Client: The target is ribosome-binding factor A from an unclassified Candidatus Omnitrophota bacterium, and the binder is a nanobody. Residues are numbered straight along each chain.
Target sequence: MQGKRIERVATLVKHELGEALTKRLRDPRIGFVTVTEVKLSDDLKYAQVFYSVLGTDEEKQNTAKGLKKARGFLQHELAIALKLRLTPHLTFVLDSSLDQGMKIDRILKSIHEENTVEKQCLIP
Starting nanobody: QVQLQESGGGSVQAGGSLRLSCVASGSDFSIYVMDWYRQAPGKQRELVAGINPDGRTGYGDFVKGRFTISRDNAKNTVYLQMDSLKPEDTAVYYCAARPYPGSASDYIYWGHGTQVTVSS

The predicted pose of the binder on its target:
């Protein structure tokens, strides 16, 4: 298994899950979710999806329940988007580190006085 | 590329209200997650509220129901209605746009910020 392929597929999974969560998932238990990281197994059969929730502990608990229930829907959305690939089984892991704003602060510091007039950039 | 301009900041006494606006220009506003952040002097910038393209919202615990985020995609505008303001809400408030809620590696576009000052 090549590490470059795993990284490319993980990036695609992260992107597609972010879009599905913002545009197509309709479960009212799912709160304001951000996918922070995706880790794939070497054989691409399993994906750990790290996420954060902006909200209360109850909203985090409800989101966890909703994501678990939505696993089939999200795997189906990935299958459509990735085409021709075996869809990895998704496991959702709450990433409480973003509740402190630390990753967001790092992203805010990504501005390099760029000439694009963009206010700031997001970087990992 | 997206350009963001905040307005609506100012000074208000405790218990008062302000409505912040952020107008986006450039790219398709409807695909972005829109956030409001704030930064008080000597403190880290913190996420206040966010709203997804589908209208789903989130708020920091400190908000406690006092603020409401909303969006008007036809006007390319996101709002933050701030009620029951407290002196600890004093900060520069920033509008931000990111292309989806899951990516920490994507660019965030930032506004210039608008000052909110709440006096006792």
């Amino acid at each position: 298994m090549q590490g470059k392929r795993i990284e490319r597929v993980a990036t695609l999974v992260k992107h597609e899950l972010g879009e599905a969560l913002t545009k197509r998932l309709r479960d009212p238990r799912i709160g304001f979710v951000t996918v922070t990281e995706v880790k794939l197994s070497d054989d691409l059969k399993y994906a750990q999806v790290f996420y954060s929730v902006l909200g209360t502990d109850e909203e985090k608990q409800n989101t966890a329940k909703g994501l678990k229930k939505a696993r089939g829907f999200l795997q189906h959305e990935l299958a459509i988007a990735l085409k021709l690939r075996l869809t990895p089984h998704l496991t959702f892991v709450l990433d409480s580190s973003l509740d402190q704003g630390m990753k967001i602060d790092r992203i805010l510091k990504s501005i390099h006085e760029e000439n694009t007039v963009e206010k700031q950039c997001l970087i990992p | 590329q997206v350009q963001l301009q905040e307005s609506g900041g100012g000074s208000v006494q405790a218990g008062g209200s302000l409505r912040l606006s952020c107008v986006a220009s450039g790219s398709d506003f409807s695909i972005y997650v829109m956030d409001w952040y704030r930064q008080a002097p000597g403190k880290q910038r913190e996420l206040v509220a966010g709203i997804n393209p589908d209208g789903r919202t989130g708020y920091g615990d400190f908000v406690k129901g006092r603020f409401t985020i909303s969006r008007d995609n036809a006007k390319n505008t996101v709002y933050l209605q701030m009620d029951s303001l407290k002196p600890e809400d004093t900060a520069v408030y920033y509008c931000a746009a990111r292309p989806y809620p899951g990516s920490a590696s994507d660019y965030i576009y930032w506004g210039h910020g608008t000052q909110v000052t709440v006096s006792s």
Nothing here has been tested in the lab: the structures, and every effect on binding, are a model's predictions. The first step pairs two mutations in the binder's CDR3, G102->Y and D106->G. Does the double variant bind the target better or worse than the parent sequence?

Consultant: Worse; predicted binding drops sharply, so the parent sequence stays. In the parent, G102 lightly touches the target's G18, T34 and V35, and D106 grazes I123. With both changed, the model no longer settles on a placement for the binder, so there are no new contacts to read. Tyrosine may be too bulky where glycine has no side chain, but the pair can't be separated.

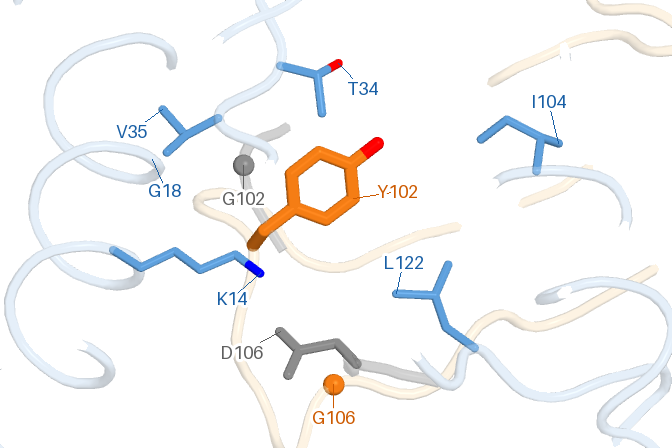
Close-up of G102->Y and D106->G, the variant laid onto the earlier design's pose, with old side chains gray, new ones orange, and target residues including K14, G18, T34 and V35 blue. Throughout, dashed lines are the polar contacts of just the one model drawn; the text goes by what most predictions agree on, which may be fewer bonds.

Client: Next, also in CDR3, come Y100->T and D106->V. If we introduced both, should we expect the binder to improve?

Consultant: No, expect a steep decline; neither is kept. Y100 lies against the target's H15 in the parent, while D106 only grazes I123. The variant has no dependable modelled placement. Threonine is smaller and lacks the aromatic ring, which may cost the contact with H15, though D106->V could share the blame.

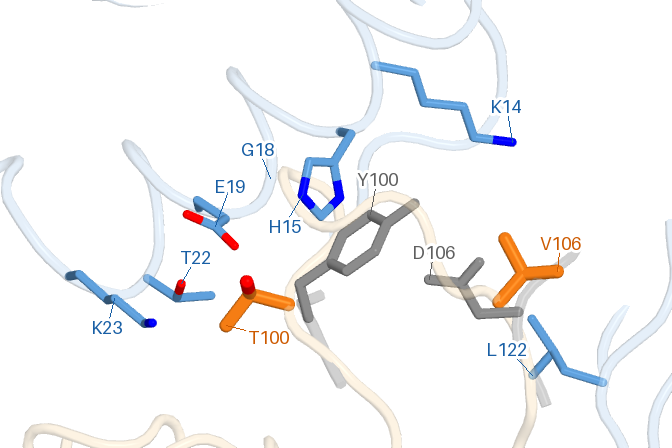
Close-up of Y100->T and D106->V, the variant laid onto the earlier design's pose, with target residues including K14, H15, T22 and K23.

Client: G50->S is a single mutation at the start of CDR2. Relative to the parent sequence, would it be expected to raise or lower binding to the target?

Consultant: Neither; predicted binding is about unchanged, and G50 stays. The glycine lightly touches the target's F32 and L54. S50 sits more firmly against F32, but the pose shifts and the binder's I108 loses its contact with I107. Serine is small, which may be why the site tolerates it.

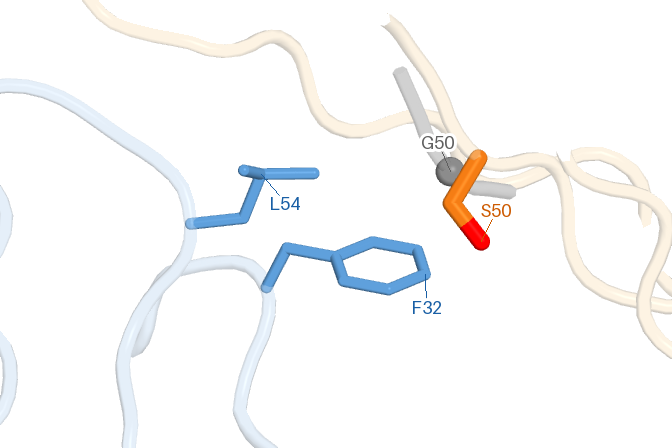
Close-up of G50->S with target residues F32 and L54.

Client: Now P101->R, in CDR3. Explain how it changes binding to the target.

Consultant: It is predicted to erode binding badly, so P101 stays. The proline rests on the target's T22. With arginine there, the model finds no reliable placement. A long, charged side chain may simply not fit where a compact one did, and since this mutation is alone, the loss is its own.

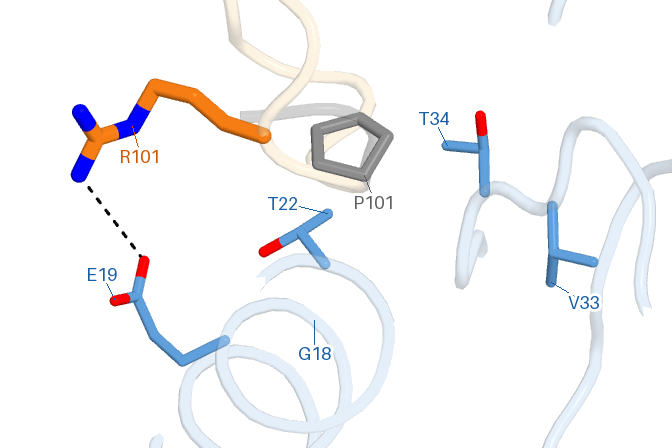
Close-up of P101->R with target residues G18, E19, T22, V33 and T34.

Client: The same position comes up again, with P101->T alongside S103->Q. In which direction does the pair shift affinity for the target?

Consultant: Downward; affinity likely drops, and the parent sequence stands. P101 gives up T22 and S103 gives up K14, and both replacements only brush H15. The pose shifts: Y100 gains E19 and T22, while D61 loses T56. Y100's new contacts apparently don't make up for the losses, but the step can't say which mutation matters more.

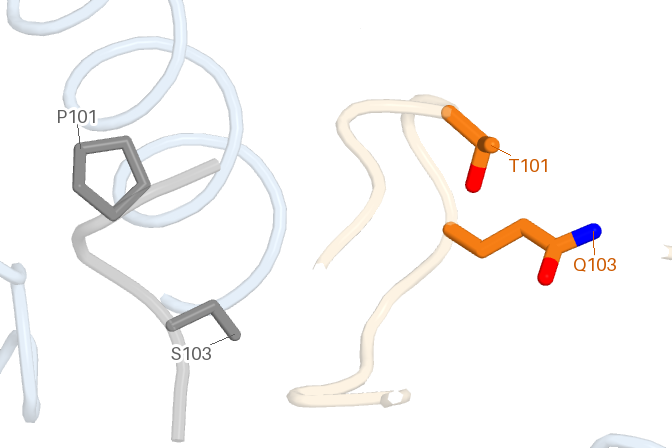
Close-up of P101->T and S103->Q, the old binder laid onto the new pose, with no target residue close enough to be drawn.

Client: Back in CDR2, I would be grateful to learn whether the G50->N, I51->V variant is expected to keep, gain or lose binding to the target.

Consultant: Likely to lose binding, and by a wide margin; neither mutation is kept. G50 lightly touches F32 and L54, and I51 grazes F32. The variant has no trustworthy pose, so its contacts explain nothing directly. Asparagine is larger than the serine this position tolerated, so size is a possible reason, but I51->V came with it.

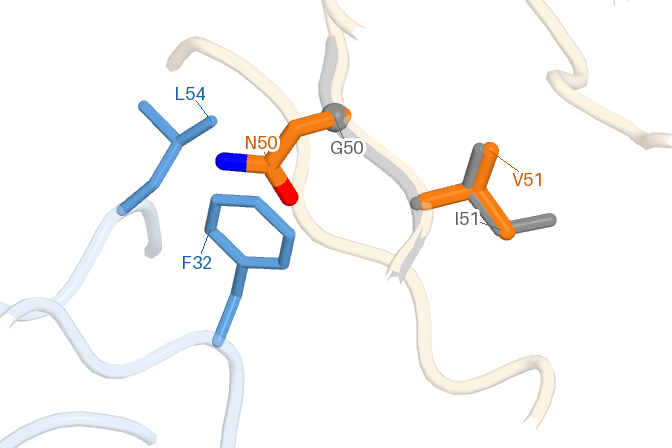
Close-up of G50->N and I51->V, the variant laid onto the earlier design's pose, with target residues F32 and L54.

Client: I'm deciding whether to order the variant with N52->R in CDR2 and Y107->R in CDR3. Does it bind the target better or worse than the parent sequence?

Consultant: Worse; a large drop is predicted, and both positions stay as they were. N52 rests on the target's T22 and F32, whereas Y107 only skims C121 and L122. Once both are arginine, the model can't place the binder with confidence. Adding two long, positive side chains may be too much for these sites, but the step doesn't show which one does the harm.

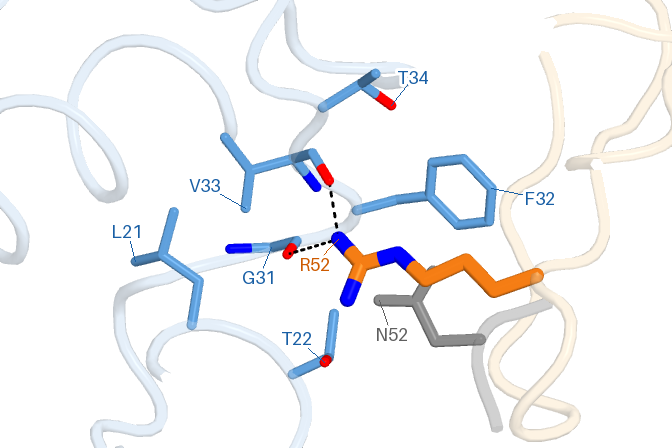
Close-up of N52->R with target residues L21, T22, G31, F32, V33 and T34.

Client: I31->P sits in CDR1. If we introduced it, should we expect the binder to improve?

Consultant: Yes, improvement is expected, and P31 joins the parent sequence. I31 has no steady contact with the target, and P31 only grazes K23, so its own contact hardly explains the gain. The change may act through the shifted pose. There, L47 reaches Q100, P53 rests on K23, and R56's side chain hydrogen-bonds to the backbone of I30, while D61 loses T56 and I108 loses I107.

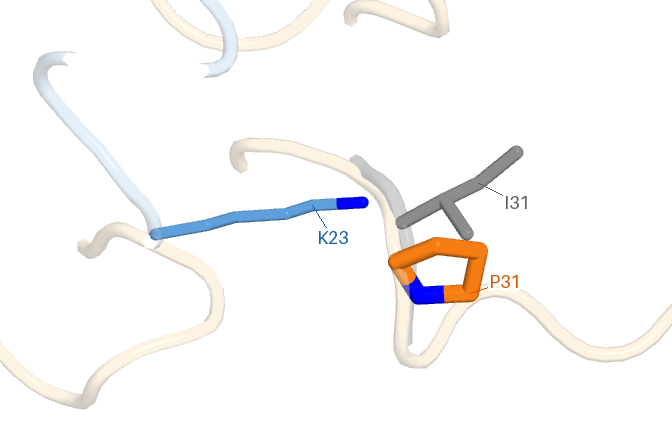
Close-up of I31->P with target residue K23.

Client: With P31 in place, the next step combines D54->I and Y59->I, both in CDR2. Relative to the parent sequence, would they be expected to raise or lower binding to the target?

Consultant: Raise it, most likely; both are carried forward. D54 barely contacts T22, but I54 lies against T22 and K23. Position 59 touches L54 and G55 lightly before and after. R56 also gains a hydrogen bond to the backbone of D27, although Y37 and W110 lose I104 and N52 loses F32. Isoleucine's greasy side chain may use this surface better than a charged aspartate, though the two mutations aren't tested apart.

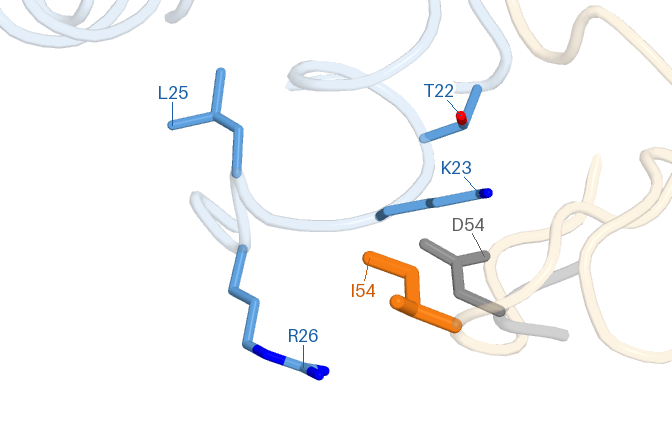
Close-up of D54->I with target residues T22, K23, L25 and R26.

Client: Now G102->H, by itself. Explain how it changes binding to the target.

Consultant: It is predicted to weaken binding, so G102 stays for now. In the current parent, G102 pairs backbone to backbone with the target's V35. H102 gains a contact with H15, but that pairing goes, along with A104's backbone hydrogen bonds to K14 and V35 and S103's contact with K14. One new side-chain contact probably doesn't repay those losses.

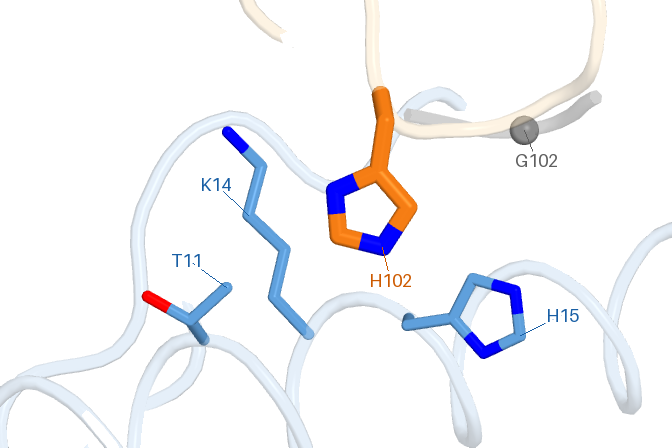
Close-up of G102->H, the old binder laid onto the new pose, with target residues T11, K14 and H15.

Client: Two more in CDR3: R98->Y and Y100->F. In which direction do they shift affinity for the target?

Consultant: Sharply downward, by prediction; neither is adopted. F100 leaves H15 yet lies against G18, E19, T22 and K23, so it looks busier than the tyrosine did. Y98 still grazes F32 but no longer T34. Elsewhere K64 gains T56, while N52 loses T22, P53 loses K23, and G102 loses its pairing with V35. Those losses may outweigh the gains, but the contacts don't fully account for so large a drop.

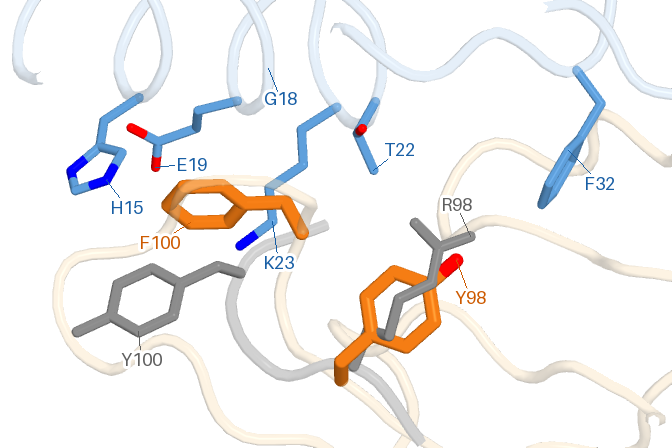
Close-up of R98->Y and Y100->F, the old binder laid onto the new pose, with target residues including H15, G18, E19, T22, K23 and F32.

Client: I would be grateful to learn whether the variant with T57->E in CDR2 and D106->S in CDR3 is expected to keep, gain or lose binding to the target.

Consultant: Likely to keep it, with no meaningful change, so the parent sequence stands. E57 grazes F32 just as T57 did, and S106 lightly touches I111, where D106 had no steady contact. Y37 and W110 regain I104, but G102 and A104 lose backbone hydrogen bonds and S103 loses K14. Gains and losses may roughly cancel.

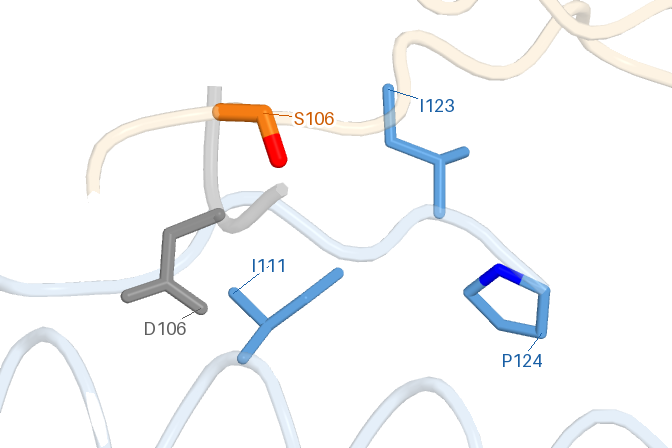
Close-up of D106->S with target residues I111, I123 and P124.

Client: The next step has P53->L in CDR2 and G102->Y in CDR3. Does this variant bind the target better or worse than the parent sequence?

Consultant: Worse, with a large predicted drop; both are dropped. P53 rests on T22 and K23, but L53 has no steady contact. Y102 lies on T34 and its backbone hydrogen-bonds to K14, replacing glycine's pairing with V35. P101 gains H15, yet V33 loses F32, N52 loses T22 and I54 loses K23. Much of the CDR2 contact is gone, which may explain the decline, though it can't be pinned on one mutation.

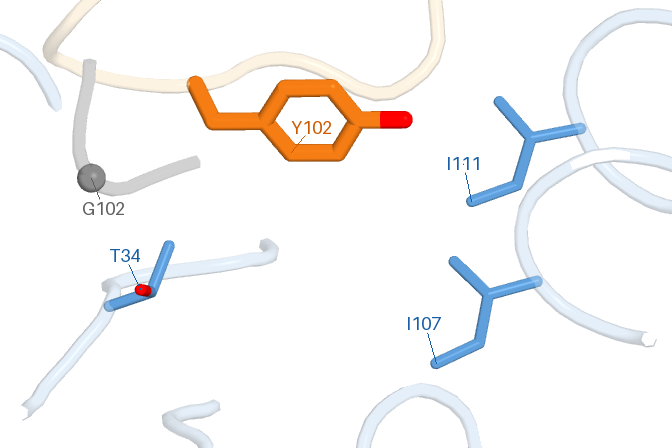
Close-up of G102->Y, the old binder laid onto the new pose, with target residues T34, I107 and I111.

Client: I108->F is a lone mutation near the end of CDR3. If we introduced it, should we expect the binder to improve?

Consultant: No, expect no meaningful change; I108 stays. The isoleucine has no steady contact in the current parent. F108 rests on the target's I104, and Y37 does too. The larger aromatic ring finds a greasy neighbor, but the model gives that extra contact little value.

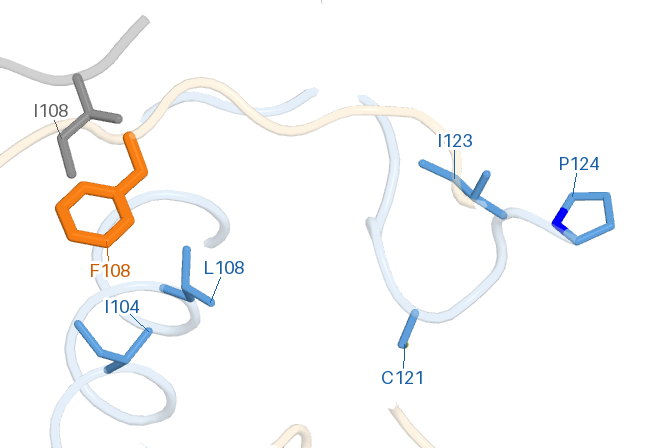
Close-up of I108->F with target residues I104, L108, C121, I123 and P124.

Client: G102->H returns, this time with N52->H in CDR2. Relative to the parent sequence, would the pair be expected to raise or lower binding to the target?

Consultant: Raise it, most likely, and both are carried forward. N52 touches only T22; H52 lies against T22, F32 and V33, and its side chain hydrogen-bonds to the backbone of V33. H102 rests on K14, H15 and V35. I54 adds a backbone pairing with T22 and a contact with R24, and P101 adds G18. The backbone bonds of G102 and A104 are lost again, as is R56's to D27. Since G102->H alone was predicted to hurt, the gain seems to depend on H52, though N52->H has no solo test.

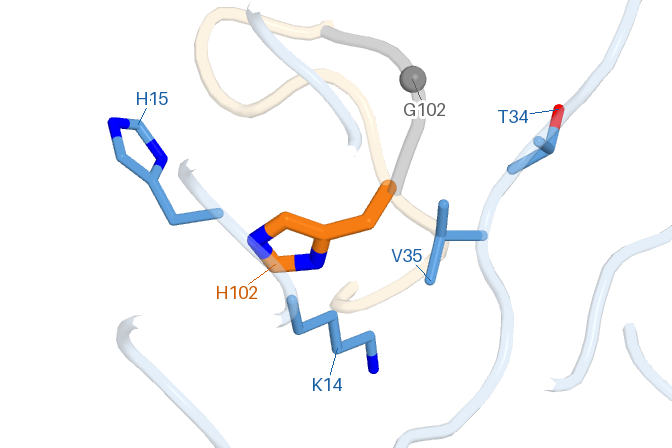
Close-up of G102->H, the old binder laid onto the new pose, with target residues K14, H15, T34 and V35.

Client: From that new parent, take G50->K and I54->L, both in CDR2. Explain how they change binding to the target.

Consultant: They are predicted to erode it severely, so both positions revert. I54 pairs with T22 through the backbone and lies against T22, K23, R24 and R26, while G50 lightly touches F32 and L54. The variant has no confident placement. A long, charged lysine beside greasy F32 and L54 is a plausible culprit, but I54->L isn't cleared.

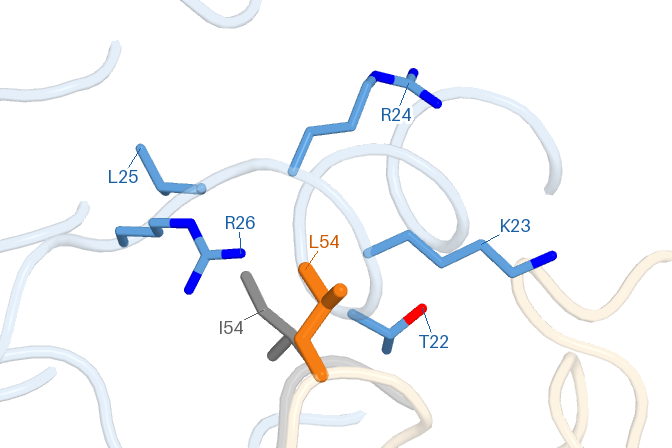
Close-up of I54->L, the variant laid onto the earlier design's pose, with target residues T22, K23, R24, L25 and R26.

Client: And A104->L with S105->Y, in CDR3? In which direction do they shift affinity for the target?

Consultant: Neither direction; affinity is likely unchanged, and the parent sequence stays. A104 only grazes K14, while L104 lies against T34 and Q100. Y105 rests on I107, where S105 had no steady contact. Both larger side chains find partners, yet the prediction doesn't improve, and the contacts don't say why.

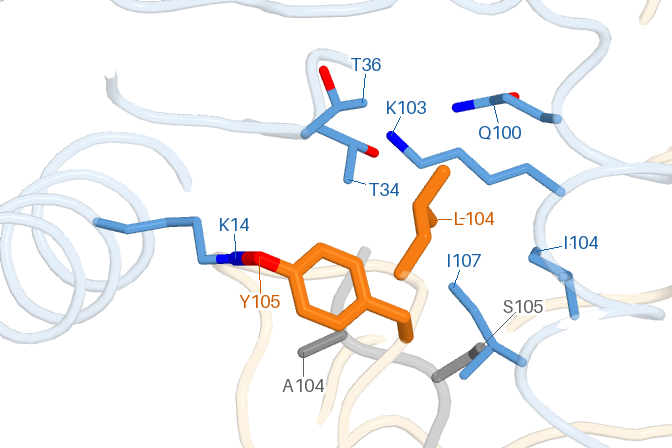
Close-up of A104->L and S105->Y, the old binder laid onto the new pose, with target residues including K14, T34, Q100 and I107.

Client: Which design stands as the overall best?

Consultant: The one carrying I31->P, N52->H, D54->I, Y59->I and G102->H. It is predicted to bind far better than the starting nanobody, and its modelled interface is confident.
Final sequence: QVQLQESGGGSVQAGGSLRLSCVASGSDFSPYVMDWYRQAPGKQRELVAGIHPIGRTGIGDFVKGRFTISRDNAKNTVYLQMDSLKPEDTAVYYCAARPYPHSASDYIYWGHGTQVTVSS

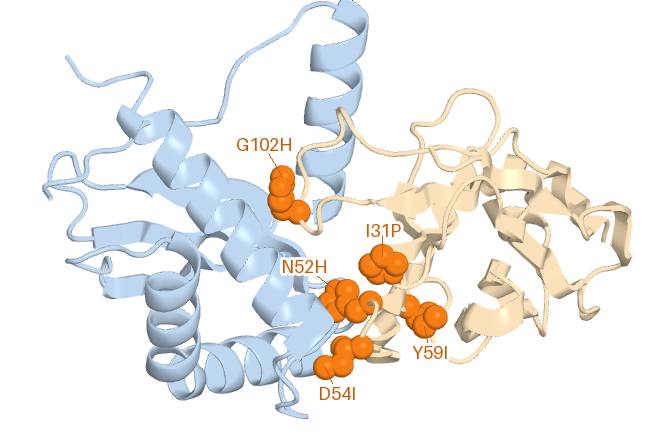
The whole final complex, target pale blue and binder pale orange, with the side chains that differ from the start as orange spheres.

Client: So what does this target want from a binder?

Consultant: The predictions favor a CDR2 that lies closely along the target's T22 to R26 and F32 to V33. Position 52 suits a side chain that can both pack and hydrogen-bond, as histidine does; arginine there came with a large loss, in a pair. Position 54 seems to want isoleucine's greasy bulk, and P53 is worth keeping. R56 hydrogen-bonds to the backbones of L21, L25 and I30, and K64 forms a salt bridge with E59; neither was varied, so their worth is inferred from contacts alone. Position 50 tolerates serine, but both steps with something larger fared badly.

In CDR3, the predictions favor a compact P101 against G18 and T22, and Y100 against H15. Both steps that changed Y100 fell sharply, each with a partner mutation. Position 102 depends on its surroundings: histidine helps alongside H52 but not alone before it, and tyrosine failed in both pairings. At 104, 105 and 108, bigger greasy or aromatic side chains add contacts without predicted benefit. Avoid long, charged side chains at tightly packed sites, most clearly arginine at 101, and don't count a new contact as a gain until you see what the shifted pose gives up.